User: The target is a bacterial DUF2004 domain-containing protein, and the binder is an antibody Fv.

Target sequence: MAKYGVILKLSYKGKAIEEADVPIIVDALDLEEVLRTLEEDREIQIELEDFASQNYGELEFDAWKPIKIFQFILTEDGDIDEDNEPNVVWEV

Starting design: VH: EVQLVESGGGVVQPGRSLRLSCAASGFTLENYAMHWVRQAPGKGPEWVAVIDAFNNITHSADSVKGRFTISRDNSFNTLYLQMNSLGPEDTAVYYCARQKPGWIGYGGYRVLYFWGQGTLVTVSS VL: QSVLTQPPSVSGAPGQRVTISCTGSSSNIDAGNSFHWYQQLPGRAPKLLIFDNNKRRSGVPDRFSGSKSGTSASLAITGLQTEDEAYYYCQSVLADGKTLVFGGGTKVTVL

Here is the predicted structure of the unmutated complex.
């Protein structure tokens, strides 16, 4: 199981919202599972709404998509290694 | 190795301007929210401003709003603080800091993981 | 009026336990906000010690621990050592979700 960092671009009525990128962690075996989780996991909607409310106010959005995905390097304890830059594994 | 090196501090008269720089190495600046934090002599730190990762949205403390502007140049991997209309209350050591990424599902929002050594700004007649 | 209030100093002998309180103003700090702790040695920048109330930065000894109760937080140092003599600052985010605030700091003195 690896940790992936996903940057999501929020949109409203087909137009990307310039100020509303959302960083989220997805635990997955590989990139294919990350992408599937982003499309299928209903808990992500709730997490995005909470993040947007805390950081962007009452921002209205109706869609999101990944624009960049990192695979993190983990410490021996299984935490994200903040001292080493993660690998970019996917970009639009 | 992550390094943050501030420069541009010095002694200036009230009402003048200064531009601080923070040269980043060992990481891609664009991927992290970056902050300026200042510390007046004998006092605790005071947050000044943030520029968010990827989208360059900024927020500033009320005490500097309208006078200070945080920015960055990702091609030179450098963070800036433009300080206008300086007064004696702005005298401090200024640090740049890299935020821990505040990723949903991991935590660490608005946590300052790496700090530079600081640069001293003195506003004096 | 401080948003985050810390005692100006605490002291202890080597091997003892000391605690540092960080009391948040309930009008300015949401009860759901996290607290973080920094250590600052003389002449140095602050260094992250504890984040998200109780998580240690990699490399921080387990004799450092943090906790939160409502809008207040506490840092504990057990087995106090001479190298722990420093200033310690708590930090949180105001209820607006945007503004970082620091406590005034607590000097830990090792007797």
């Amino acid at each position: 199981m690896a940790k992936y960092g996903v940057i999501l671009k929020l949109s409203y009525k087909g137009k990307a919202i310039e100020e509303a990128d959302v960083p989220i962690i997805v635990d997955a075996l590989d990139l294919e599972e990350v992408l599937r989780t982003l499309e299928e996991d209903r808990e992500i909607q709730i997490e995005l709404e909470d993040f947007a409310s805390q950081n962007y106010g009452e921002l209205e959005f109706d869609a999101w998509k990944p624009i960049k995905i990192f695979q993190f390097i983990l410490t021996e304890d299984g935490d994200i290694d903040e001292d080493n830059e993660p690998n970019v594994v996917w970009e639009v | 190795e992550v390094q943050l090196v501030e420069s541009g501090g010095g002694v200036v008269q009230p009402g003048r301007s200064l531009r601080l720089s923070c040269a980043a190495s060992g990481f891609t600046l664009e991927n992290y929210a970056m902050h300026w934090v200042r510390q007046a002599p004998g006092k605790g730190p005071e947050w000044v401003a943030v520029i968010d990762a990827f989208n360059n949205i900024t927020h500033s403390a009320d005490s500097v709003k309208g006078r200070f502007t945080i920015s960055r140049d990702n091609s030179f991997n450098t963070l800036y603080l433009q300080m206008n209309s300086l007064g004696p209350e702005d005298t401090a050591v200024y640090y740049c800091a890299r935020q821990k990424p505040g990723w949903i599902g991991y935590g660490g929002y608005r946590v300052l993981y790496f700090w530079g050594q600081g640069t001293l700004v003195t506003v004096s007649s | 009026q401080s948003v985050l209030t810390q005692p100006p100093s605490v002291s202890g002998a080597p091997g003892q336990r000391v605690t540092i309180s960080c009391t948040g103003s309930s009008s300015n700090i949401d009860a759901g906000n996290s607290f973080h702790w920094y250590q600052q040695l003389p002449g140095r920048a602050p260094k992250l010690l504890i984040f998200d109330n109780n998580k240690r930065r990699s490399g921080v000894p387990d004799r450092f621990s943090g906790s939160k109760s409502g809008t207040s937080a506490s840092l504990a140092i057990t087995g106090l050592q001479t190298e722990d003599e420093a200033y310690y600052y708590c930090q949180s985010v105001l209820a607006d979700g945007k503004t970082l605030v620091f406590g005034g700091g607590t000097k830990v003195t090792v007797l």

How does this design sit on the target?

Reply: It has no reliably predicted placement, so there are no contacts to describe. All structures and outcomes here are model predictions, and none has been checked by experiment. Residues are numbered sequentially along each chain. Each trial mutates the best design so far, the parent sequence, and is compared with it.

User: What happens with heavy-chain Arg98 to Val and Tyr113 to Trp?

Reply: The pair ranks lower and is dropped. It removes a positive charge and enlarges an aromatic ring in CDR-H3. Neither design settles convincingly on the target, so contacts cannot explain the difference.

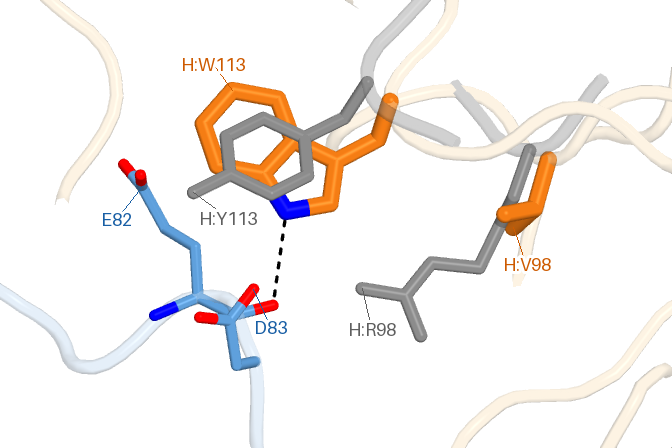
Heavy-chain Arg98 to Val and Tyr113 to Trp, with old side chains in gray, new ones in orange, and target Glu82 and Asp83 in blue. Here and below, any dashes link polar atoms that lie close in one sampled model; the text counts only contacts that most of the models share.

User: What about heavy-chain Asn55 to Leu with Gly102 to Ile?

Reply: This is a poorer predicted binder, so the starting design remains the parent sequence. The mutations add hydrophobic side chains to CDR-H2 and CDR-H3, respectively, but placement stays uncertain and neither can be blamed individually.

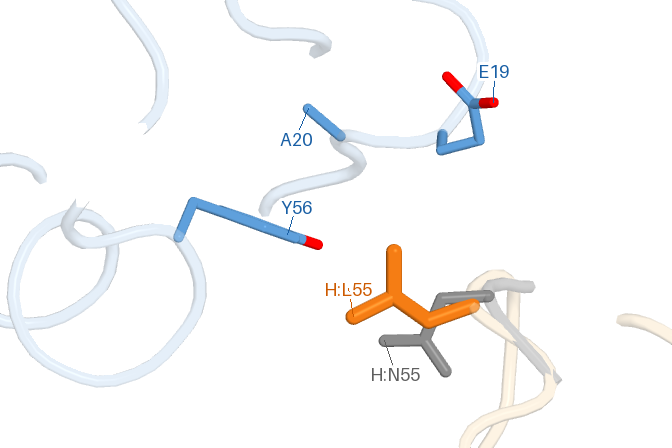
Heavy-chain Asn55 to Leu near target Glu19, Ala20 and Tyr56, with the old binder laid onto the new pose.

User: How does heavy-chain Asn31 to Ile fare?

Reply: It ranks far higher and becomes the parent sequence. The antibody now has a credible placement, with Ile31 in CDR-H1 resting against target Phe70, Glu85 and Pro86. A branched hydrocarbon probably suits the phenylalanine and proline rings better than a polar amide does.

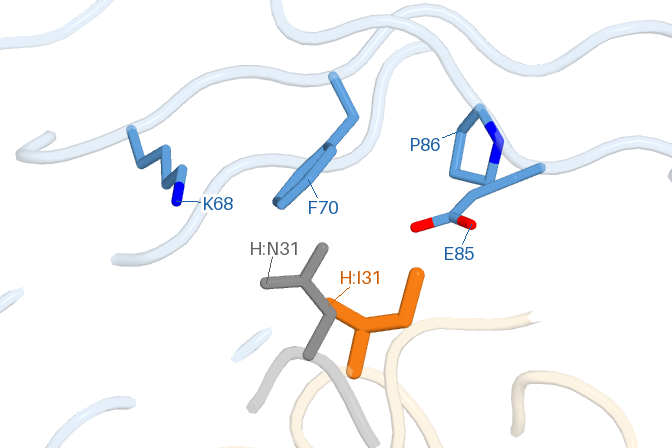
Heavy-chain Asn31 to Ile beside target Lys68, Phe70, Glu85 and Pro86.

User: And heavy-chain Pro101 to Val?

Reply: This mutation is predicted to be strongly advantageous and is carried forward. Both residues lie against target Phe72 and Ile80 from CDR-H3, but valine adds a backbone hydrogen bond to target Glu82. Proline lacks an amide hydrogen and restricts the backbone, so replacing it may permit that bond. Heavy-chain Ile57 also gains contact with target Phe51.

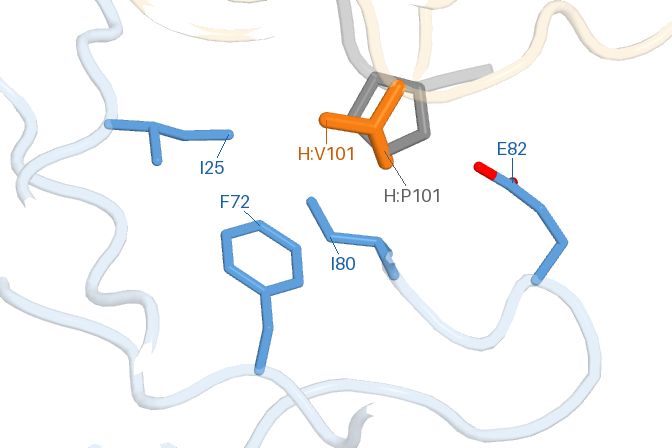
Heavy-chain Pro101 to Val among target Ile25, Phe72, Ile80 and Glu82.

User: What does heavy-chain Asp52 to Glu do?

Reply: The ranking is about the same, and the parent sequence stays. This CDR-H2 side chain grows longer and keeps its charge, but neither version touches the target consistently. Heavy-chain Phe114 loses contact with target Glu82 at no evident cost.

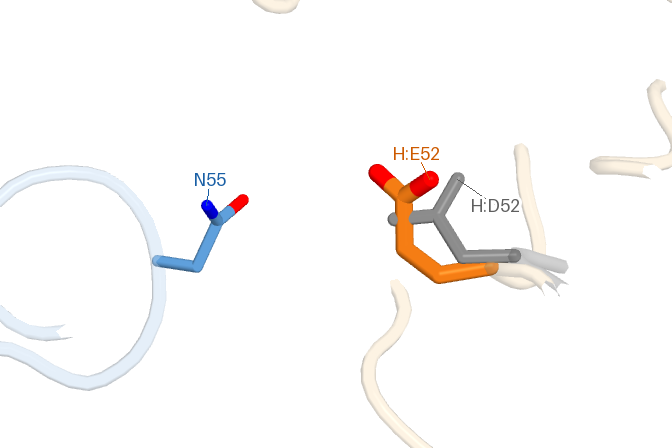
Heavy-chain Asp52 to Glu, shown with target Asn55.

User: How about heavy-chain Arg98 to Tyr?

Reply: It is predicted to be severely damaging, so arginine stays. Both residues hydrogen-bond to the backbone of target Glu82, but only arginine forms a salt bridge with its carboxylate. Heavy-chain Phe114 also leaves that glutamate, while heavy-chain Tyr113 gains a hydrogen bond to target Asp83. The lost charge, an awkward fit for the rigid ring, or both could be responsible.

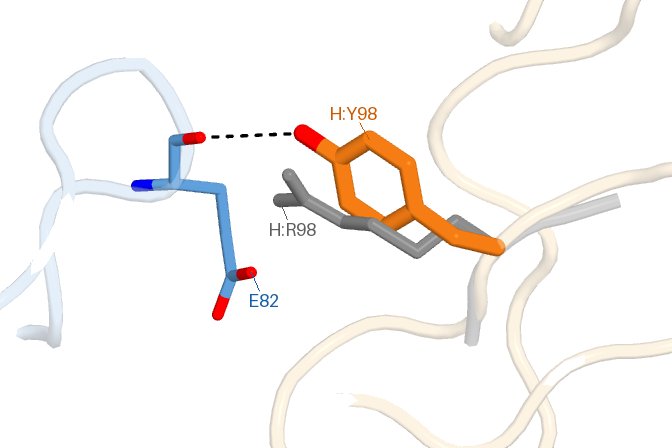
Heavy-chain Arg98 to Tyr next to target Glu82.

User: What follows from heavy-chain Phe114 to Gln?

Reply: It is predicted to be tolerated, without a gain, and is not kept. Phenylalanine at this end of CDR-H3 leans on target Glu82, whereas glutamine has no lasting contact. Heavy-chain Tyr113 gains a hydrogen bond to target Asp83, and heavy-chain Arg98 loses its salt bridge. That suggests the missing bridge alone does not explain the previous trial.

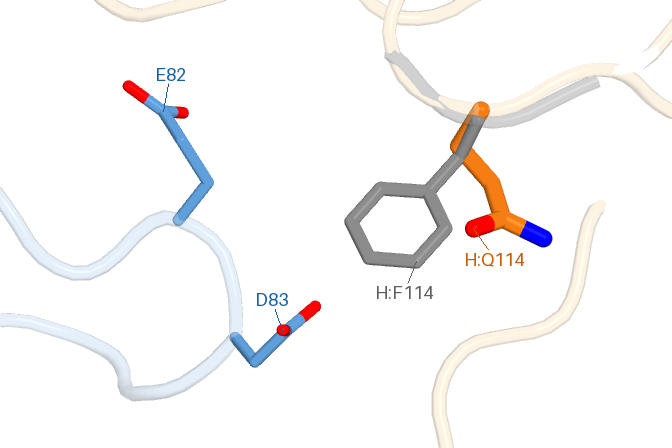
Heavy-chain Phe114 to Gln near target Glu82 and Asp83.

User: What about light-chain Asp30 to Gly?

Reply: It ranks about level with the parent sequence, which is retained. Neither residue at this CDR-L1 position engages the target steadily, consistent with the charge mattering little here.

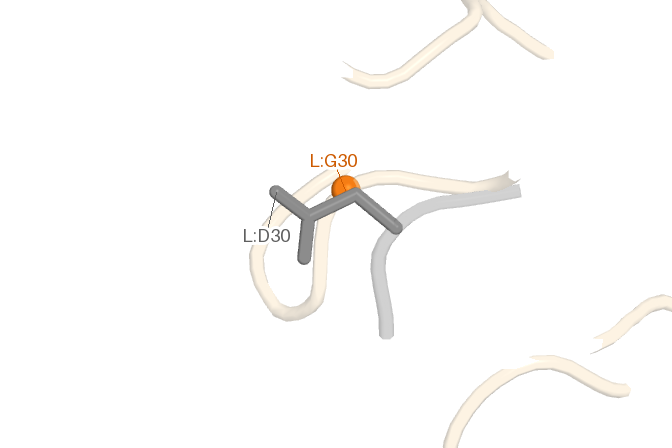
Light-chain Asp30 to Gly, with no target residue close enough to draw.

User: And heavy-chain Ile31 to Leu?

Reply: This is a comparable predicted binder, and isoleucine stays. Leucine still meets target Phe70 and Pro86 but no longer Glu85, and heavy-chain Phe114 loses contact with target Glu82. Hydrophobic contact with the two rings seems more important than the exact branching.

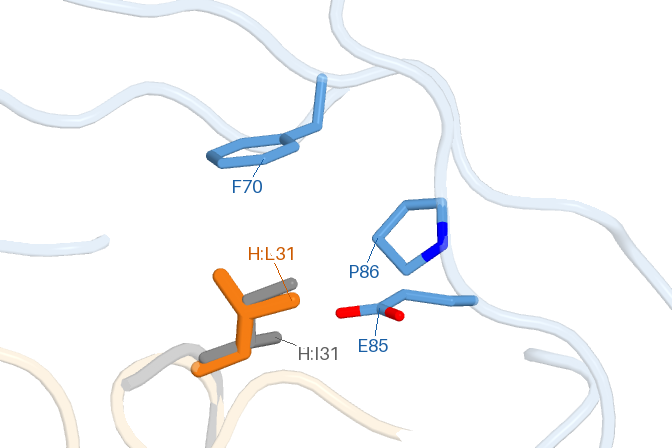
Heavy-chain Ile31 to Leu beside target Phe70, Glu85 and Pro86.

User: How does heavy-chain Thr28 to Tyr compare?

Reply: It ranks lower and is set aside. This CDR-H1 threonine hydrogen-bonds to target Glu85 through both backbone and side chain, while tyrosine keeps only the backbone bond. The large ring may give up the small hydroxyl's interaction without bringing anything in return.

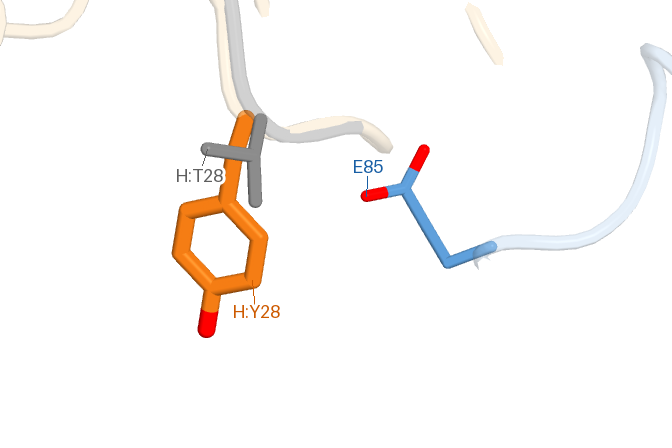
Heavy-chain Thr28 to Tyr next to target Glu85.

User: What happens with heavy-chain Tyr32 to Gly plus Ala53 to Leu?

Reply: The result is a much poorer predicted binder and is discarded. In the parent sequence, Tyr32 in CDR-H1 grazes target Glu82, Glu85 and Pro86, and Ala53 in CDR-H2 just reaches target Pro23. The variant has no dependable placement. Removing a ring could loosen one loop and adding bulk could crowd the other, but this trial cannot separate the two.

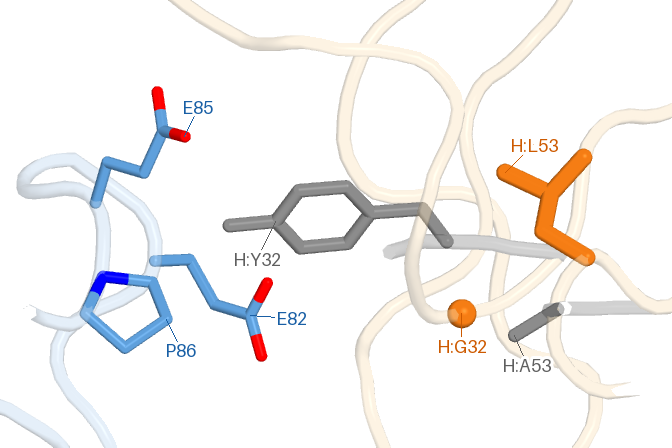
Heavy-chain Tyr32 to Gly and Ala53 to Leu, laid onto the earlier design's pose, with target Glu82, Glu85 and Pro86.

User: What does heavy-chain Asn56 to Leu do?

Reply: It is predicted to be neutral and is not carried forward. This CDR-H2 position stays against target Glu19, though leucine cannot make asparagine's hydrogen bond to it. Heavy-chain Phe114 also parts from target Glu82. Neither interaction appears essential.

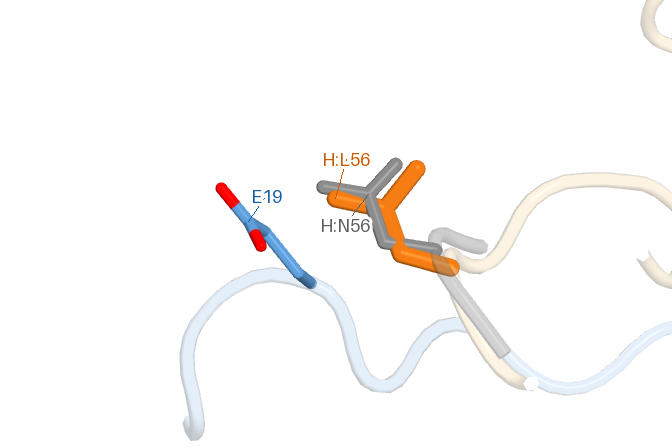
Heavy-chain Asn56 to Leu beside target Glu19.

User: How about heavy-chain Gly108 to Asn with Val111 to Ala?

Reply: Together they rank higher, and both enter the parent sequence. Neither CDR-H3 position holds a steady target contact before or after. Elsewhere, light-chain Lys98 gains a hydrogen bond to target Asn55, and heavy-chain Phe114 loses contact with target Glu82. An indirect effect on loop shape is plausible, but neither mutation can be credited alone.

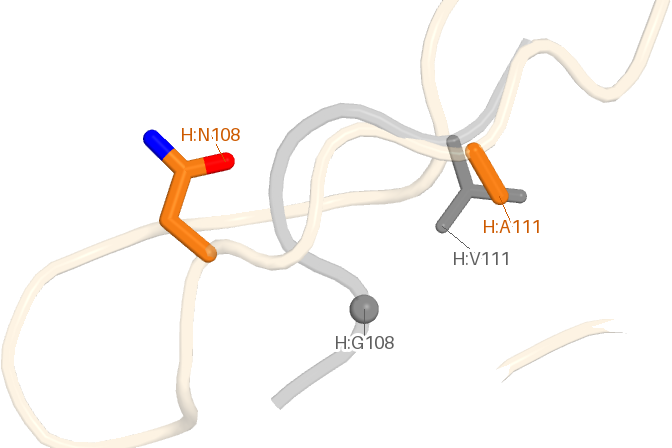
Heavy-chain Gly108 to Asn and Val111 to Ala, with the old binder laid onto the new pose and no target residue close enough to draw.

User: And heavy-chain Thr28 to Leu?

Reply: The ranking hardly moves, so threonine stays. Leucine loses both hydrogen bonds to target Glu85 and only brushes it, and heavy-chain Ile31 loses its contact there too. However, heavy-chain Phe27 and Tyr32 now settle against that glutamate, with Tyr32 adding a hydrogen bond. These neighbours may compensate in a way not seen with tyrosine at position 28.

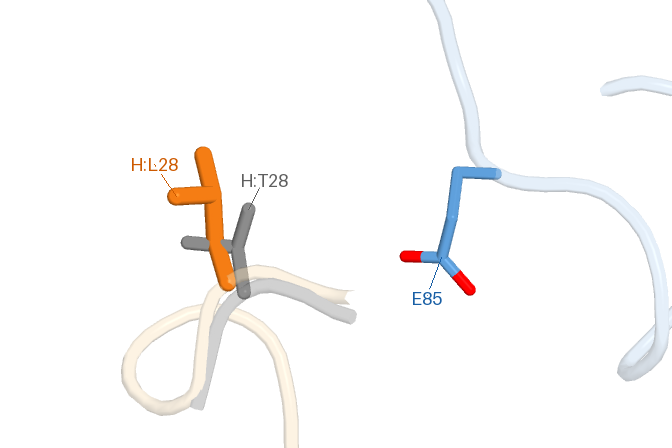
Heavy-chain Thr28 to Leu near target Glu85.

User: What comes of heavy-chain Ile31 to His?

Reply: It is predicted to be damaging, and the parent sequence is unchanged. Histidine keeps contact with target Phe70 and hydrogen-bonds to Glu85, but gives up isoleucine's packing against Glu85 and Pro86. Since leucine is tolerated without the Glu85 contact, the likelier cost is losing Pro86 or placing a polar ring on this hydrophobic patch.

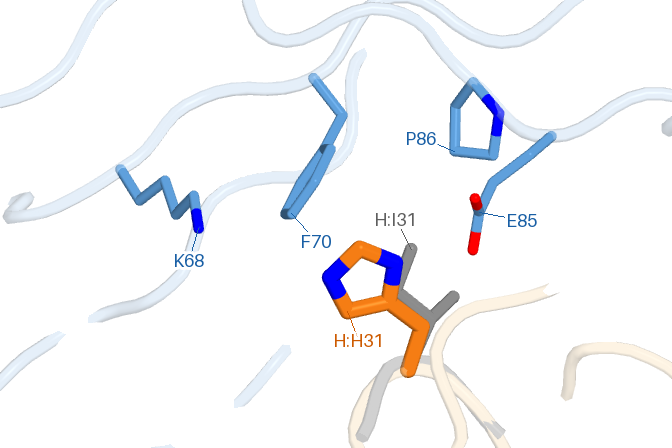
Heavy-chain Ile31 to His among target Lys68, Phe70, Glu85 and Pro86.

User: How does heavy-chain Trp103 to Val fare?

Reply: It ranks far lower, so tryptophan stays. Its broad indole reaches from CDR-H3 across target Gly5, Ile7, Pro23, Ile24, Ile25, Phe70 and Phe72, a hydrophobic surface formed mostly by strands. Valine maintains none of these contacts. Neighbouring heavy-chain Ile104 also loses its backbone hydrogen bonds to target Pro23 and Ile25 and its contact with Phe51, suggesting that tryptophan anchors this stretch of loop. New contacts from heavy-chain Val101 to target Glu82, and from heavy-chain Phe114 to target Glu82 and Asp83, do not make up for it.

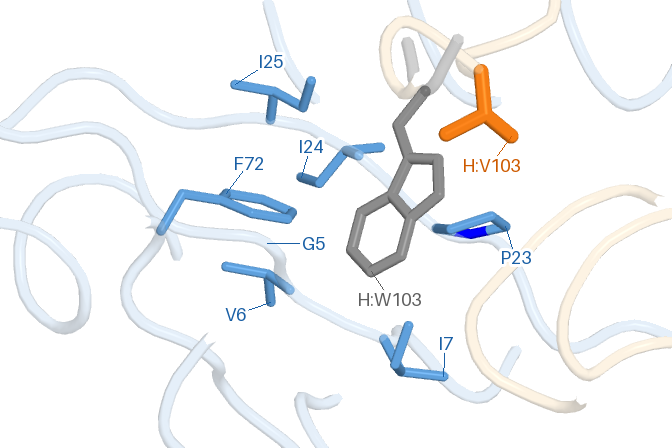
Heavy-chain Trp103 to Val with target Gly5, Val6, Ile7, Pro23, Ile24, Ile25 and Phe72.

User: What about heavy-chain Tyr32 to Phe?

Reply: It is predicted to be tolerated, ranking about the same, and is not adopted. Tyrosine lightly touches target Glu82, Glu85 and Pro86, while phenylalanine skims only Glu82. The hydroxyl seems dispensable when the ring remains.

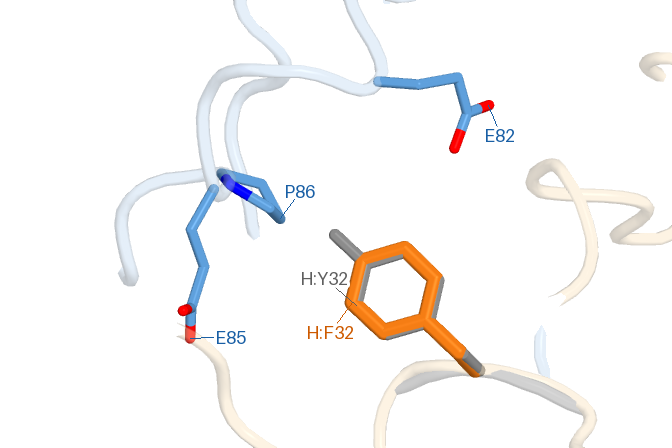
Heavy-chain Tyr32 to Phe near target Glu82, Glu85 and Pro86.

User: Which design is best overall?

Reply: It is the one carrying heavy-chain Asn31 to Ile, Pro101 to Val, Gly108 to Asn and Val111 to Ala. It ranks far higher than the starting design, and its interface is predicted with confidence.

Final design: VH: EVQLVESGGGVVQPGRSLRLSCAASGFTLEIYAMHWVRQAPGKGPEWVAVIDAFNNITHSADSVKGRFTISRDNSFNTLYLQMNSLGPEDTAVYYCARQKVGWIGYGNYRALYFWGQGTLVTVSS VL: QSVLTQPPSVSGAPGQRVTISCTGSSSNIDAGNSFHWYQQLPGRAPKLLIFDNNKRRSGVPDRFSGSKSGTSASLAITGLQTEDEAYYYCQSVLADGKTLVFGGGTKVTVL

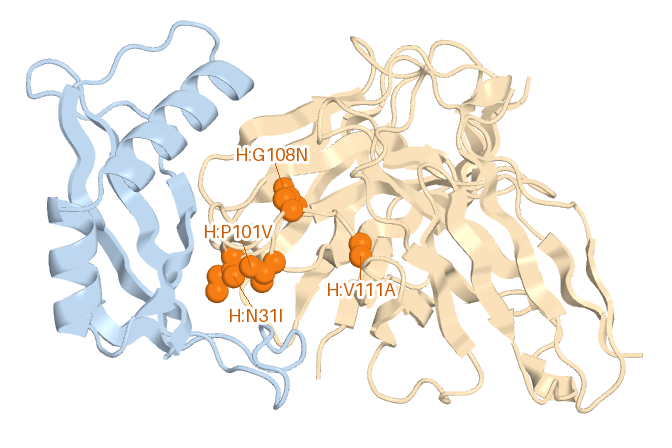
The whole final complex, with the target in pale blue, the binder in pale orange and side chains that differ from the start as orange spheres.

User: What does this target want from a binder?

Reply: The predictions favor a hydrophobic centre built on heavy-chain CDR-H3. Trp103 supplies a large aromatic surface over the target's strands, and Ile104 pairs its backbone with target Pro23 and Ile25. Heavy-chain Val101 combines nonpolar packing with a backbone free to hydrogen-bond. At heavy-chain position 31, isoleucine or leucine suits target Phe70 and Pro86. Heavy-chain Phe54, Ile57 and Tyr106 extend the packing, though no trial tests them.

Around that centre, the modelled interface meets acidic loops with basic and polar residues. Heavy-chain Arg98 and Lys100 pair with target Glu82, light-chain Lys55 with target Asp79, and heavy-chain Thr28 with target Glu85. Heavy-chain Asn108 and Ala111 are favored together, apparently indirectly.

In the heavy chain, the predictions argue against shrinking Trp103 to valine, proline at 101, asparagine or histidine at 31, tyrosine at 28 or 98, and glycine at 32 combined with leucine at 53.